# Shaping a minibinder for a DUF1488 protein

The target is a DUF1488 domain-containing protein from Stappiaceae.

Target sequence: MALNFPNQSRSFDPGRQSIRFTGYDGVFEISVFVQVDLLRRVTDKPMSDETLCLAAFDGMRKKVEGHVSKAYSRRRGATLILTADDIK

Starting binder: DITDGVKIRVVEEEYEVKVIAEFGGRNFVMVVNKKDVIKDPKKVIKDQKALFDIIFKFLKKKMGLSDKDAKKVIKVIIKGLLEAIKEVLKKAKQ

Co-folded model of the target and the binder:
């Protein structure tokens, strides 16, 4: 496991259709964007509503963090974009 | 005073504010959500505590600061976060 997630902050970015949150490799901040299509695979509700997207993310955050850590080990960088393809 | 070497930068984005503490050639970045600050600013500070512990350990173990000096530096960093939170709250009242 290369990342820690000590910062629980997250936001919805409607222009990117993503949830933005932060991981840390030591003290180095890594920006993570999780496409809402990833969240849609867990629920059949439309993910255009900010409140619903944030609630879905909050409910699956620990799983998302695990997938981000795996993706980071392959695609190291200051920014990581996680899509539905990263989890099948 | 060791704290004279701490520079605080605040970068405001659409949904978040980044508080960047520059010290010893390193950047320590704290990210806070603006809506979360407005809703419950005490919780936002609490949610950063694990990051502060990581920064504190880094200051001591990787940068060689004494316990006393690392505490002084982290206090300035926390103060910078508090100032940024106050600014978010002030703008929300306008």
């Amino acid at each position: 496991m290369a990342l820690n997630f000590p910062n629980q902050s997250r936001s919805f970015d409607p222009g990117r259709q993503s949830i933005r949150f932060t991981g840390y490799d030591g003290v180095f901040e890594i920006s993570v964007f999780v496409q809402v299509d990833l969240l849609r695979r867990v629920t059949d509700k439309p993910m255009s509503d900010e409140t619903l997207c944030l609630a879905a993310f909050d409910g699956m955050r620990k799983k998302v963090e695990g997938h981000v850590s795996k993706a980071y080990s392959r695609r190291r960088g200051a920014t990581l974009i996680l899509t539905a393809d990263d989890i099948k | 005073d060791i704290t004279d070497g701490v520079k605080i930068r605040v970068v405001e984005e659409e949904y978040e504010v980044k508080v960047i503490a520059e010290f010893g050639g390193r950047n320590f970045v704290m990210v806070v959500n603006k809506k979360d600050v407005i809703k419950d600013p005490k919780k936002v500070i609490k949610d950063q505590k694990a990051l502060f512990d990581i920064i504190f350990k880094f200051l001591k173990k990787k940068m060689g600061l004494s316990d006393k000096d690392a505490k002084k530096v982290i206090k300035v960093i926390i103060k910078g976060l508090l100032e940024a939170i106050k600014e978010v709250l002030k703008k929300a009242k306008q």

All structures and binding outcomes here are computed predictions rather than measurements.

## The binder's first strand and its helices

Problem: The starting design has no reliable docked pose, so the contacts of binder Arg9, in strand 1, are unknown. Is Arg9Lys predicted to enhance affinity, reduce it or be neutral?

Solution: About neutral. Exchanging one positive side chain for another leaves the pose unresolved, and the start remains the running best.

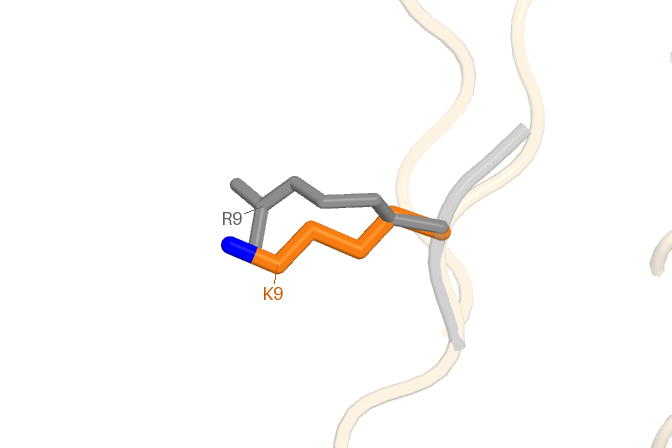
Arg9Lys, old side chain gray and new orange, with no target residue (blue in other close-ups) near enough to draw. Throughout, dashed lines are the polar contacts of just the one model drawn; a bond that most other predictions lack is treated as absent in the text.

Problem: Binder Ile54, in helix 2, also has no known partners. What does Ile54Tyr do to predicted affinity?

Solution: It raises it, and this becomes the running best. A defined pose appears, with Tyr54 against target Asn4, Pro6, Tyr24 and Gly26, hydrogen bonding to the Gly26 backbone. A broad ring with a polar tip probably anchors the helix.

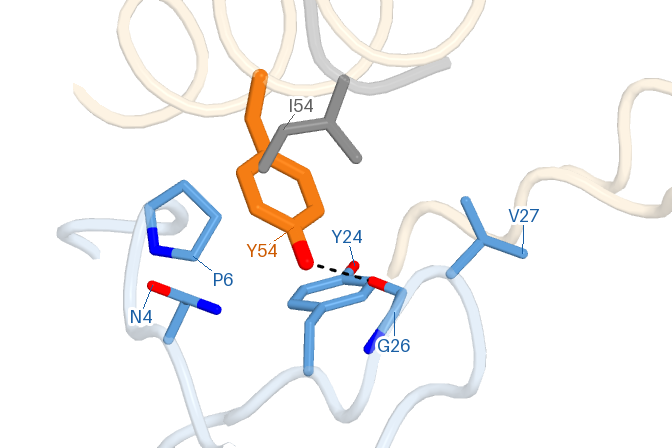
Ile54Tyr with target Asn4, Pro6, Tyr24, Gly26 and Val27.

Problem: Binder Gln48, in helix 2, hydrogen bonds to target Asn7. Is predicted binding preserved in Gln48Tyr?

Solution: No, it is greatly reduced, and the pose becomes uncertain. A bulky ring probably cannot reproduce the flexible amide's bond.

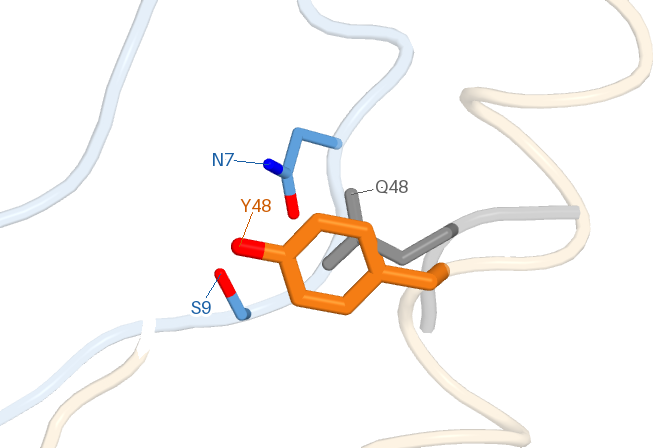
Gln48Tyr with target Asn7 and Ser9.

Problem: Binder Asp36, in helix 1, only grazes target Arg10 and Ser11. Is Asp36Gly likely to harm binding?

Solution: Yes, the predicted harm is large, and no dependable pose remains. Glycine may destabilise the helix, and it removes a negative charge near target Arg10.

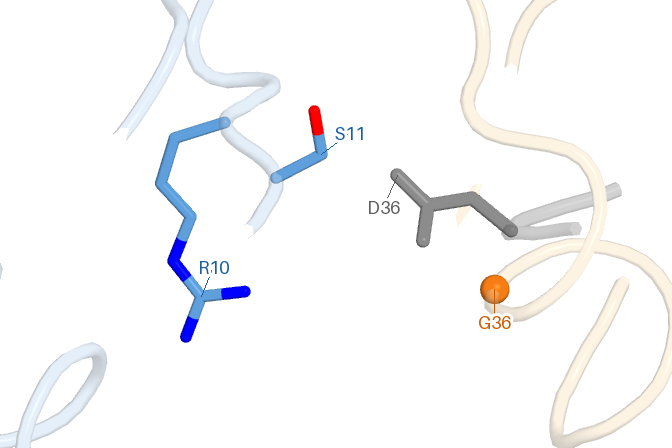
Asp36Gly with target Arg10 and Ser11.

Problem: Binder Glu16, in strand 2, forms a salt bridge with target Arg20. Binder Asp47, in helix 2, touches target Gln8 and Ser9, sharing a backbone hydrogen bond with Gln8. Would you expect Glu16Gln+Asp47Thr to loosen the binder's hold?

Solution: Yes, the modelled hold loosens sharply, leaving no clear pose. Losing the salt bridge is a plausible cause, but this trial cannot separate the replacements.

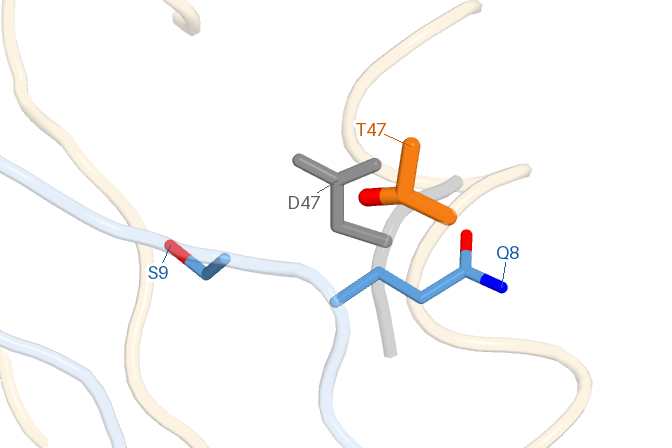
Asp47Thr, from Glu16Gln+Asp47Thr, with target Gln8 and Ser9.

## Around target Tyr24 and Val27

Problem: Binder Phe28, in strand 3, rests on target Val27. Would you categorise Phe28Leu as enhancing, reducing or neutral for predicted affinity?

Solution: Reducing. Leucine still reaches Val27, and binder Arg26 now joins it, so the contacts do not explain the decline. The larger ring may fill the space better.

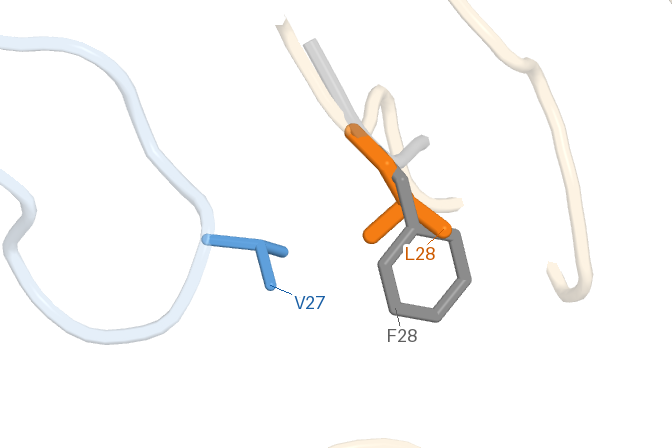
Phe28Leu with target Val27.

Problem: Binder Ile55, in helix 2, makes no consistent target contact. How does Ile55Phe affect computed affinity?

Solution: It raises it greatly, and Ile55Phe joins Ile54Tyr in the running best. The ring reaches target Tyr24 and Val27, probably burying nonpolar surface that isoleucine misses.

Elsewhere, binder Glu16 gains contact with target Ser11, and binder Arg26 with target Val27. Binder Asn33 trades packing against target Ser11 for a backbone hydrogen bond to Ser9. Binder Asp47 loses its backbone bond to target Gln8 and its contact with Ser9.

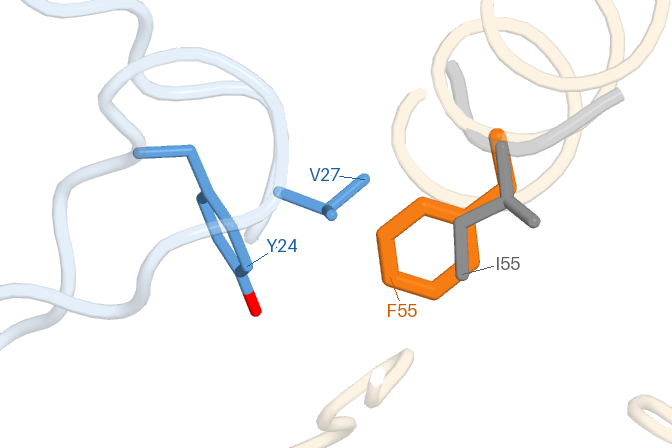
Ile55Phe with target Tyr24 and Val27.

Problem: Binder Tyr54 touches target Asn4, Pro6, Tyr24 and Gly26, bonding to the Gly26 backbone. Does Tyr54Trp preserve predicted binding?

Solution: No, it falls steeply. Tryptophan keeps the hydrogen bond and the other partners but loses target Tyr24, suggesting that ring shape matters more than size.

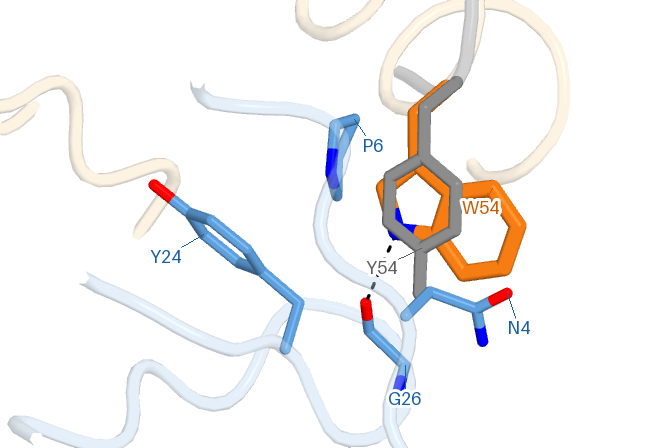
Tyr54Trp with target Asn4, Pro6, Tyr24 and Gly26.

## Along the binder's third strand

Problem: Binder Arg26 lies against target Val27. Is Arg26Lys likely to hurt binding?

Solution: No, it is predicted to be about neutral and is not carried forward. Lysine also touches Val27, so either side chain's hydrocarbon stem seems sufficient.

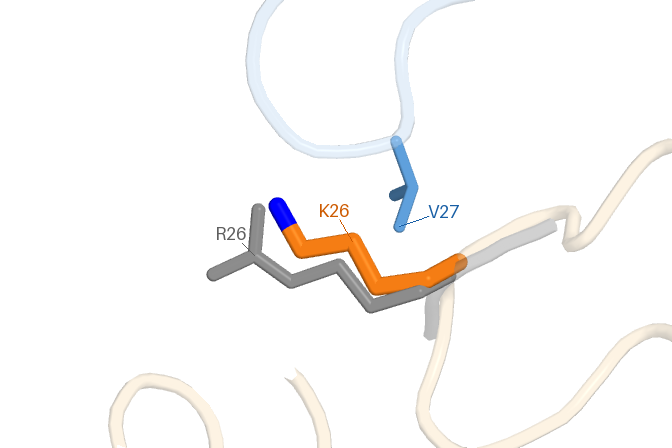
Arg26Lys with target Val27.

Problem: Binder Val29 makes a backbone hydrogen bond to target Tyr24 and touches target Glu29. Would you expect Val29Ala to loosen the hold?

Solution: No, the modelled hold is essentially unchanged, and the running best stands. Both contacts persist, and binder Lys18 now meets target Glu29. This position probably works mainly through its backbone.

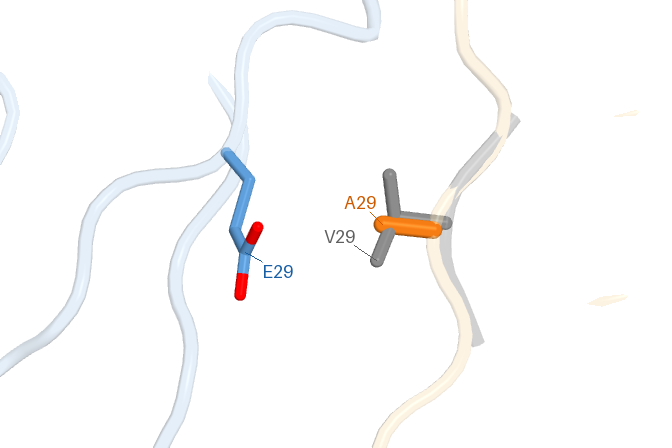
Val29Ala with target Glu29.

Problem: Binder Asn33 makes a backbone hydrogen bond to target Ser9 and also hydrogen bonds to Ser11. Is Asn33Val affinity-enhancing, affinity-reducing or neutral?

Solution: It is predicted to be strongly affinity-reducing, with no trustworthy pose. Valine's side chain cannot hydrogen bond, which likely makes it a poor partner for these serines.

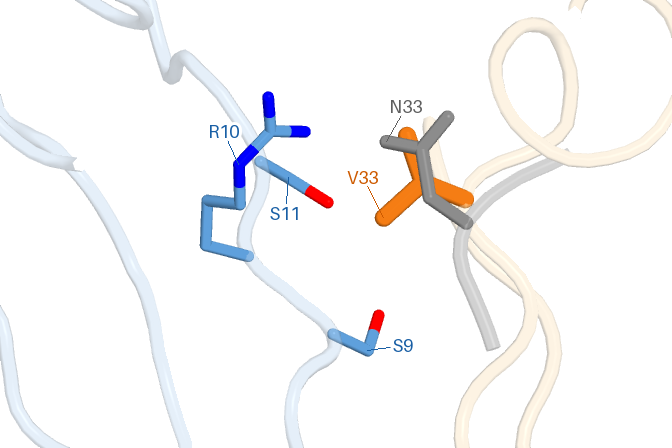
Asn33Val, overlaid on the earlier pose, with target Ser9, Arg10 and Ser11.

## The face of the binder's second helix

Problem: Binder Phe55 sits against target Tyr24 and Val27. What does Phe55Trp do to predicted affinity?

Solution: It reduces it greatly. Tryptophan only brushes those residues, perhaps because its double ring is too large to settle against them.

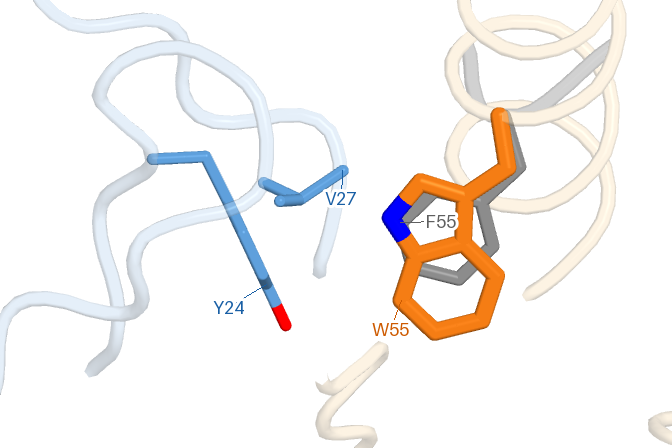
Phe55Trp with target Tyr24 and Val27.

Problem: Binder Leu51 nestles among target Pro6, Asn7 and Tyr24. Is modelled binding preserved in Leu51Lys?

Solution: No, it is much reduced, and the binder docks differently. Lysine touches target Tyr24 and forms a salt bridge with target Glu29, which apparently cannot compensate for leucine's nonpolar packing.

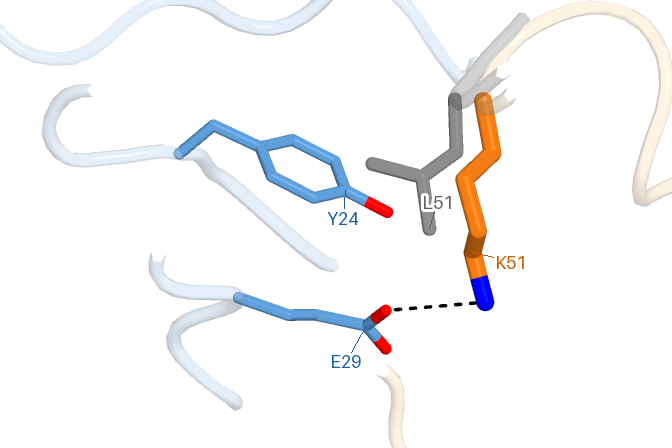
Leu51Lys, with the binders superimposed, beside target Tyr24 and Glu29.

Problem: In the running best, binder Asp47 touches only target Gln8. Is Asp47Thr alone likely to be harmful?

Solution: No, predicted binding is about the same, and the replacement is not kept. Threonine lightly touches target Pro6 and Gln8. This points to Glu16Gln as the earlier pair's problem, though that pair was tried when Asp47 had more contacts.

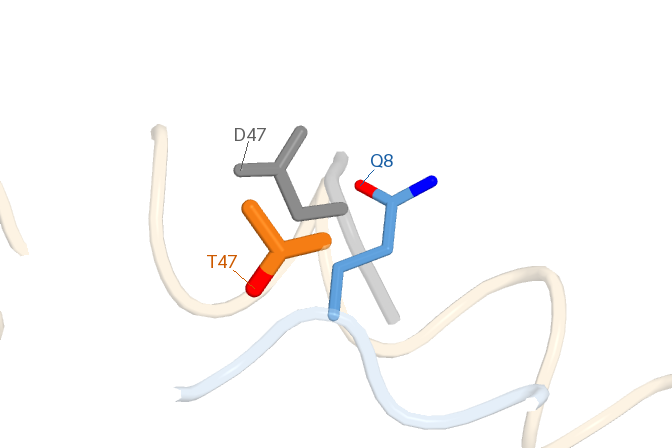
Asp47Thr with target Gln8.

## The binder's loops and sheet

Problem: Binder Asp1, in a loop, has no lasting target contact, while binder Val29 has its backbone bond to target Tyr24 and touches target Glu29. Does Asp1Ser+Val29Thr enhance predicted affinity, reduce it or leave it alone?

Solution: It enhances it, and both replacements enter the running best. Ser1 finds no steady partner and Thr29 keeps valine's contacts, so the contacts do not explain the gain. Neither replacement can take sole credit.

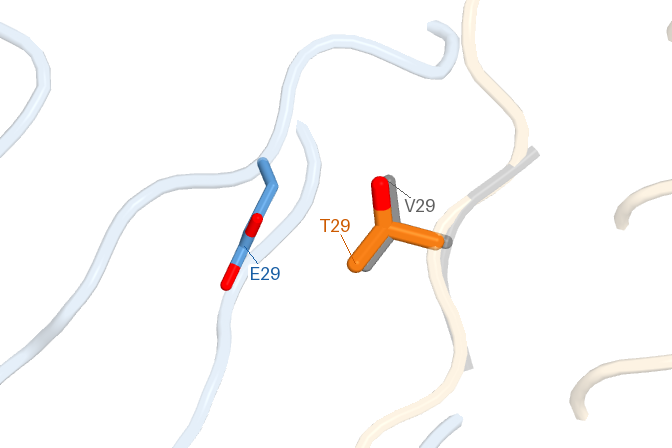
Val29Thr, from Asp1Ser+Val29Thr, with target Glu29.

Problem: Binder Tyr15, in a loop, leans on target Asp13 and Pro14. What happens to computed affinity with Tyr15Lys?

Solution: It drops sharply. Lysine forms a salt bridge with Asp13 but leaves Pro14, and binder Asn33 loses its hydrogen bond to target Ser11. A ring against proline seems worth more here than a charge pair.

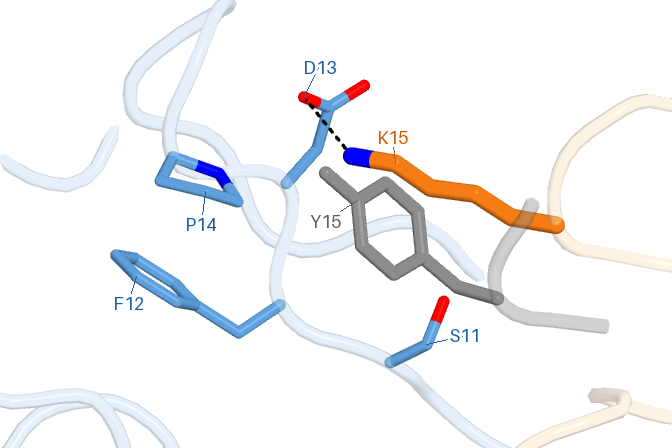
Tyr15Lys with target Ser11, Phe12, Asp13 and Pro14.

## The target's Pro6, Tyr24 and Val27 surface

Problem: Binder Phe55 contacts target Tyr24 and Val27. Is predicted binding maintained with Phe55Tyr?

Solution: No, it is far weaker, although tyrosine keeps both partners. Binder Tyr54 loses a hydrogen bond it makes to target Asn4 in the running best. Binder Asn33 gains packing against target Ser11, and binder Asp47 and Gln48 gain hydrogen bonds to target Gln8 and Ser9, respectively. The added hydroxyl may fit this nonpolar spot poorly and shift the helix.

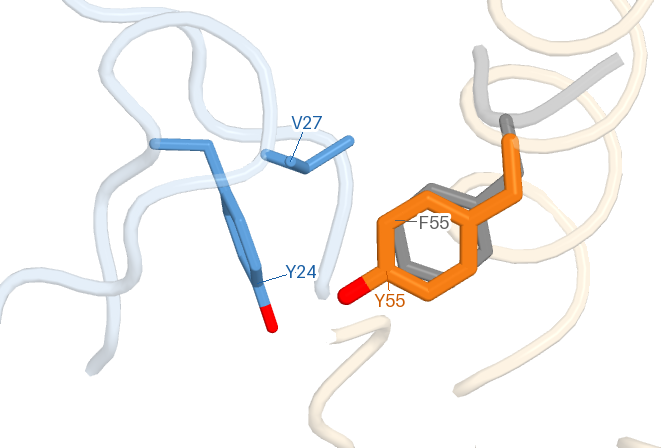
Phe55Tyr with target Tyr24 and Val27.

Problem: Binder Leu51 touches target Pro6, Asn7 and Tyr24. Binder Tyr54 also covers Pro6 and Tyr24, and hydrogen bonds to target Asn4 and Gly26. Would you expect Leu51Tyr+Tyr54Gly to loosen the hold?

Solution: Yes, the predicted hold loosens greatly, and no convincing pose survives. Glycine removes the anchoring ring and may weaken the helix, while Tyr51 may crowd its site. Their separate effects are unknown.

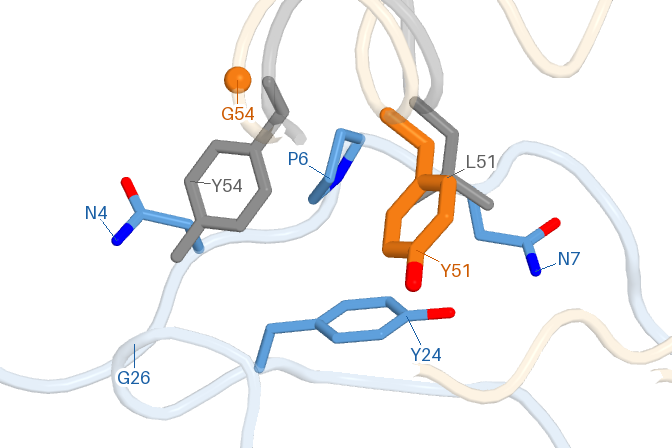
Leu51Tyr+Tyr54Gly, overlaid on the earlier pose, with target Asn4, Pro6, Asn7, Tyr24 and Gly26.

## The whole interface

The overall best is Asp1Ser+Val29Thr+Ile54Tyr+Ile55Phe. It is predicted to bind far better than the start, through a confidently modelled interface.

Final binder: SITDGVKIRVVEEEYEVKVIAEFGGRNFTMVVNKKDVIKDPKKVIKDQKALFDYFFKFLKKKMGLSDKDAKKVIKVIIKGLLEAIKEVLKKAKQ

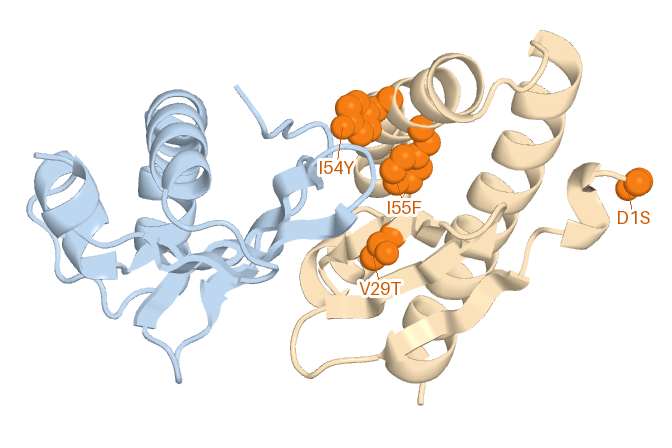
The final complex, target pale blue and binder pale orange, with side chains that differ from the start as orange spheres.

The predictions favor a closely fitted, largely nonpolar face on binder helix 2, covering target Pro6, Tyr24, Gly26 and Val27. That means leucine at 51, tyrosine at 54 for packing and hydrogen bonding, and phenylalanine at 55. Binder Phe28 and the untested Ala50 and Phe58 extend this surface, while binder Tyr15 supplies a ring against target Pro14.

They also favor keeping the surrounding polar contacts: the backbone hydrogen bonds of binder positions 29, 31 and 33, the amides of binder Asn33 and Gln48, and the acids of binder Glu16 and Asp36, which form salt bridges with target Arg20 and Arg10 in the final model. Binder positions 26, 29 and 47 tolerate modest changes.

On the binder, the predictions argue against tryptophan at 54 or 55, tyrosine at 48 or 55, leucine at 28, valine at 33, glycine at 36, and giving up packing at 15 or 51 for a salt bridge.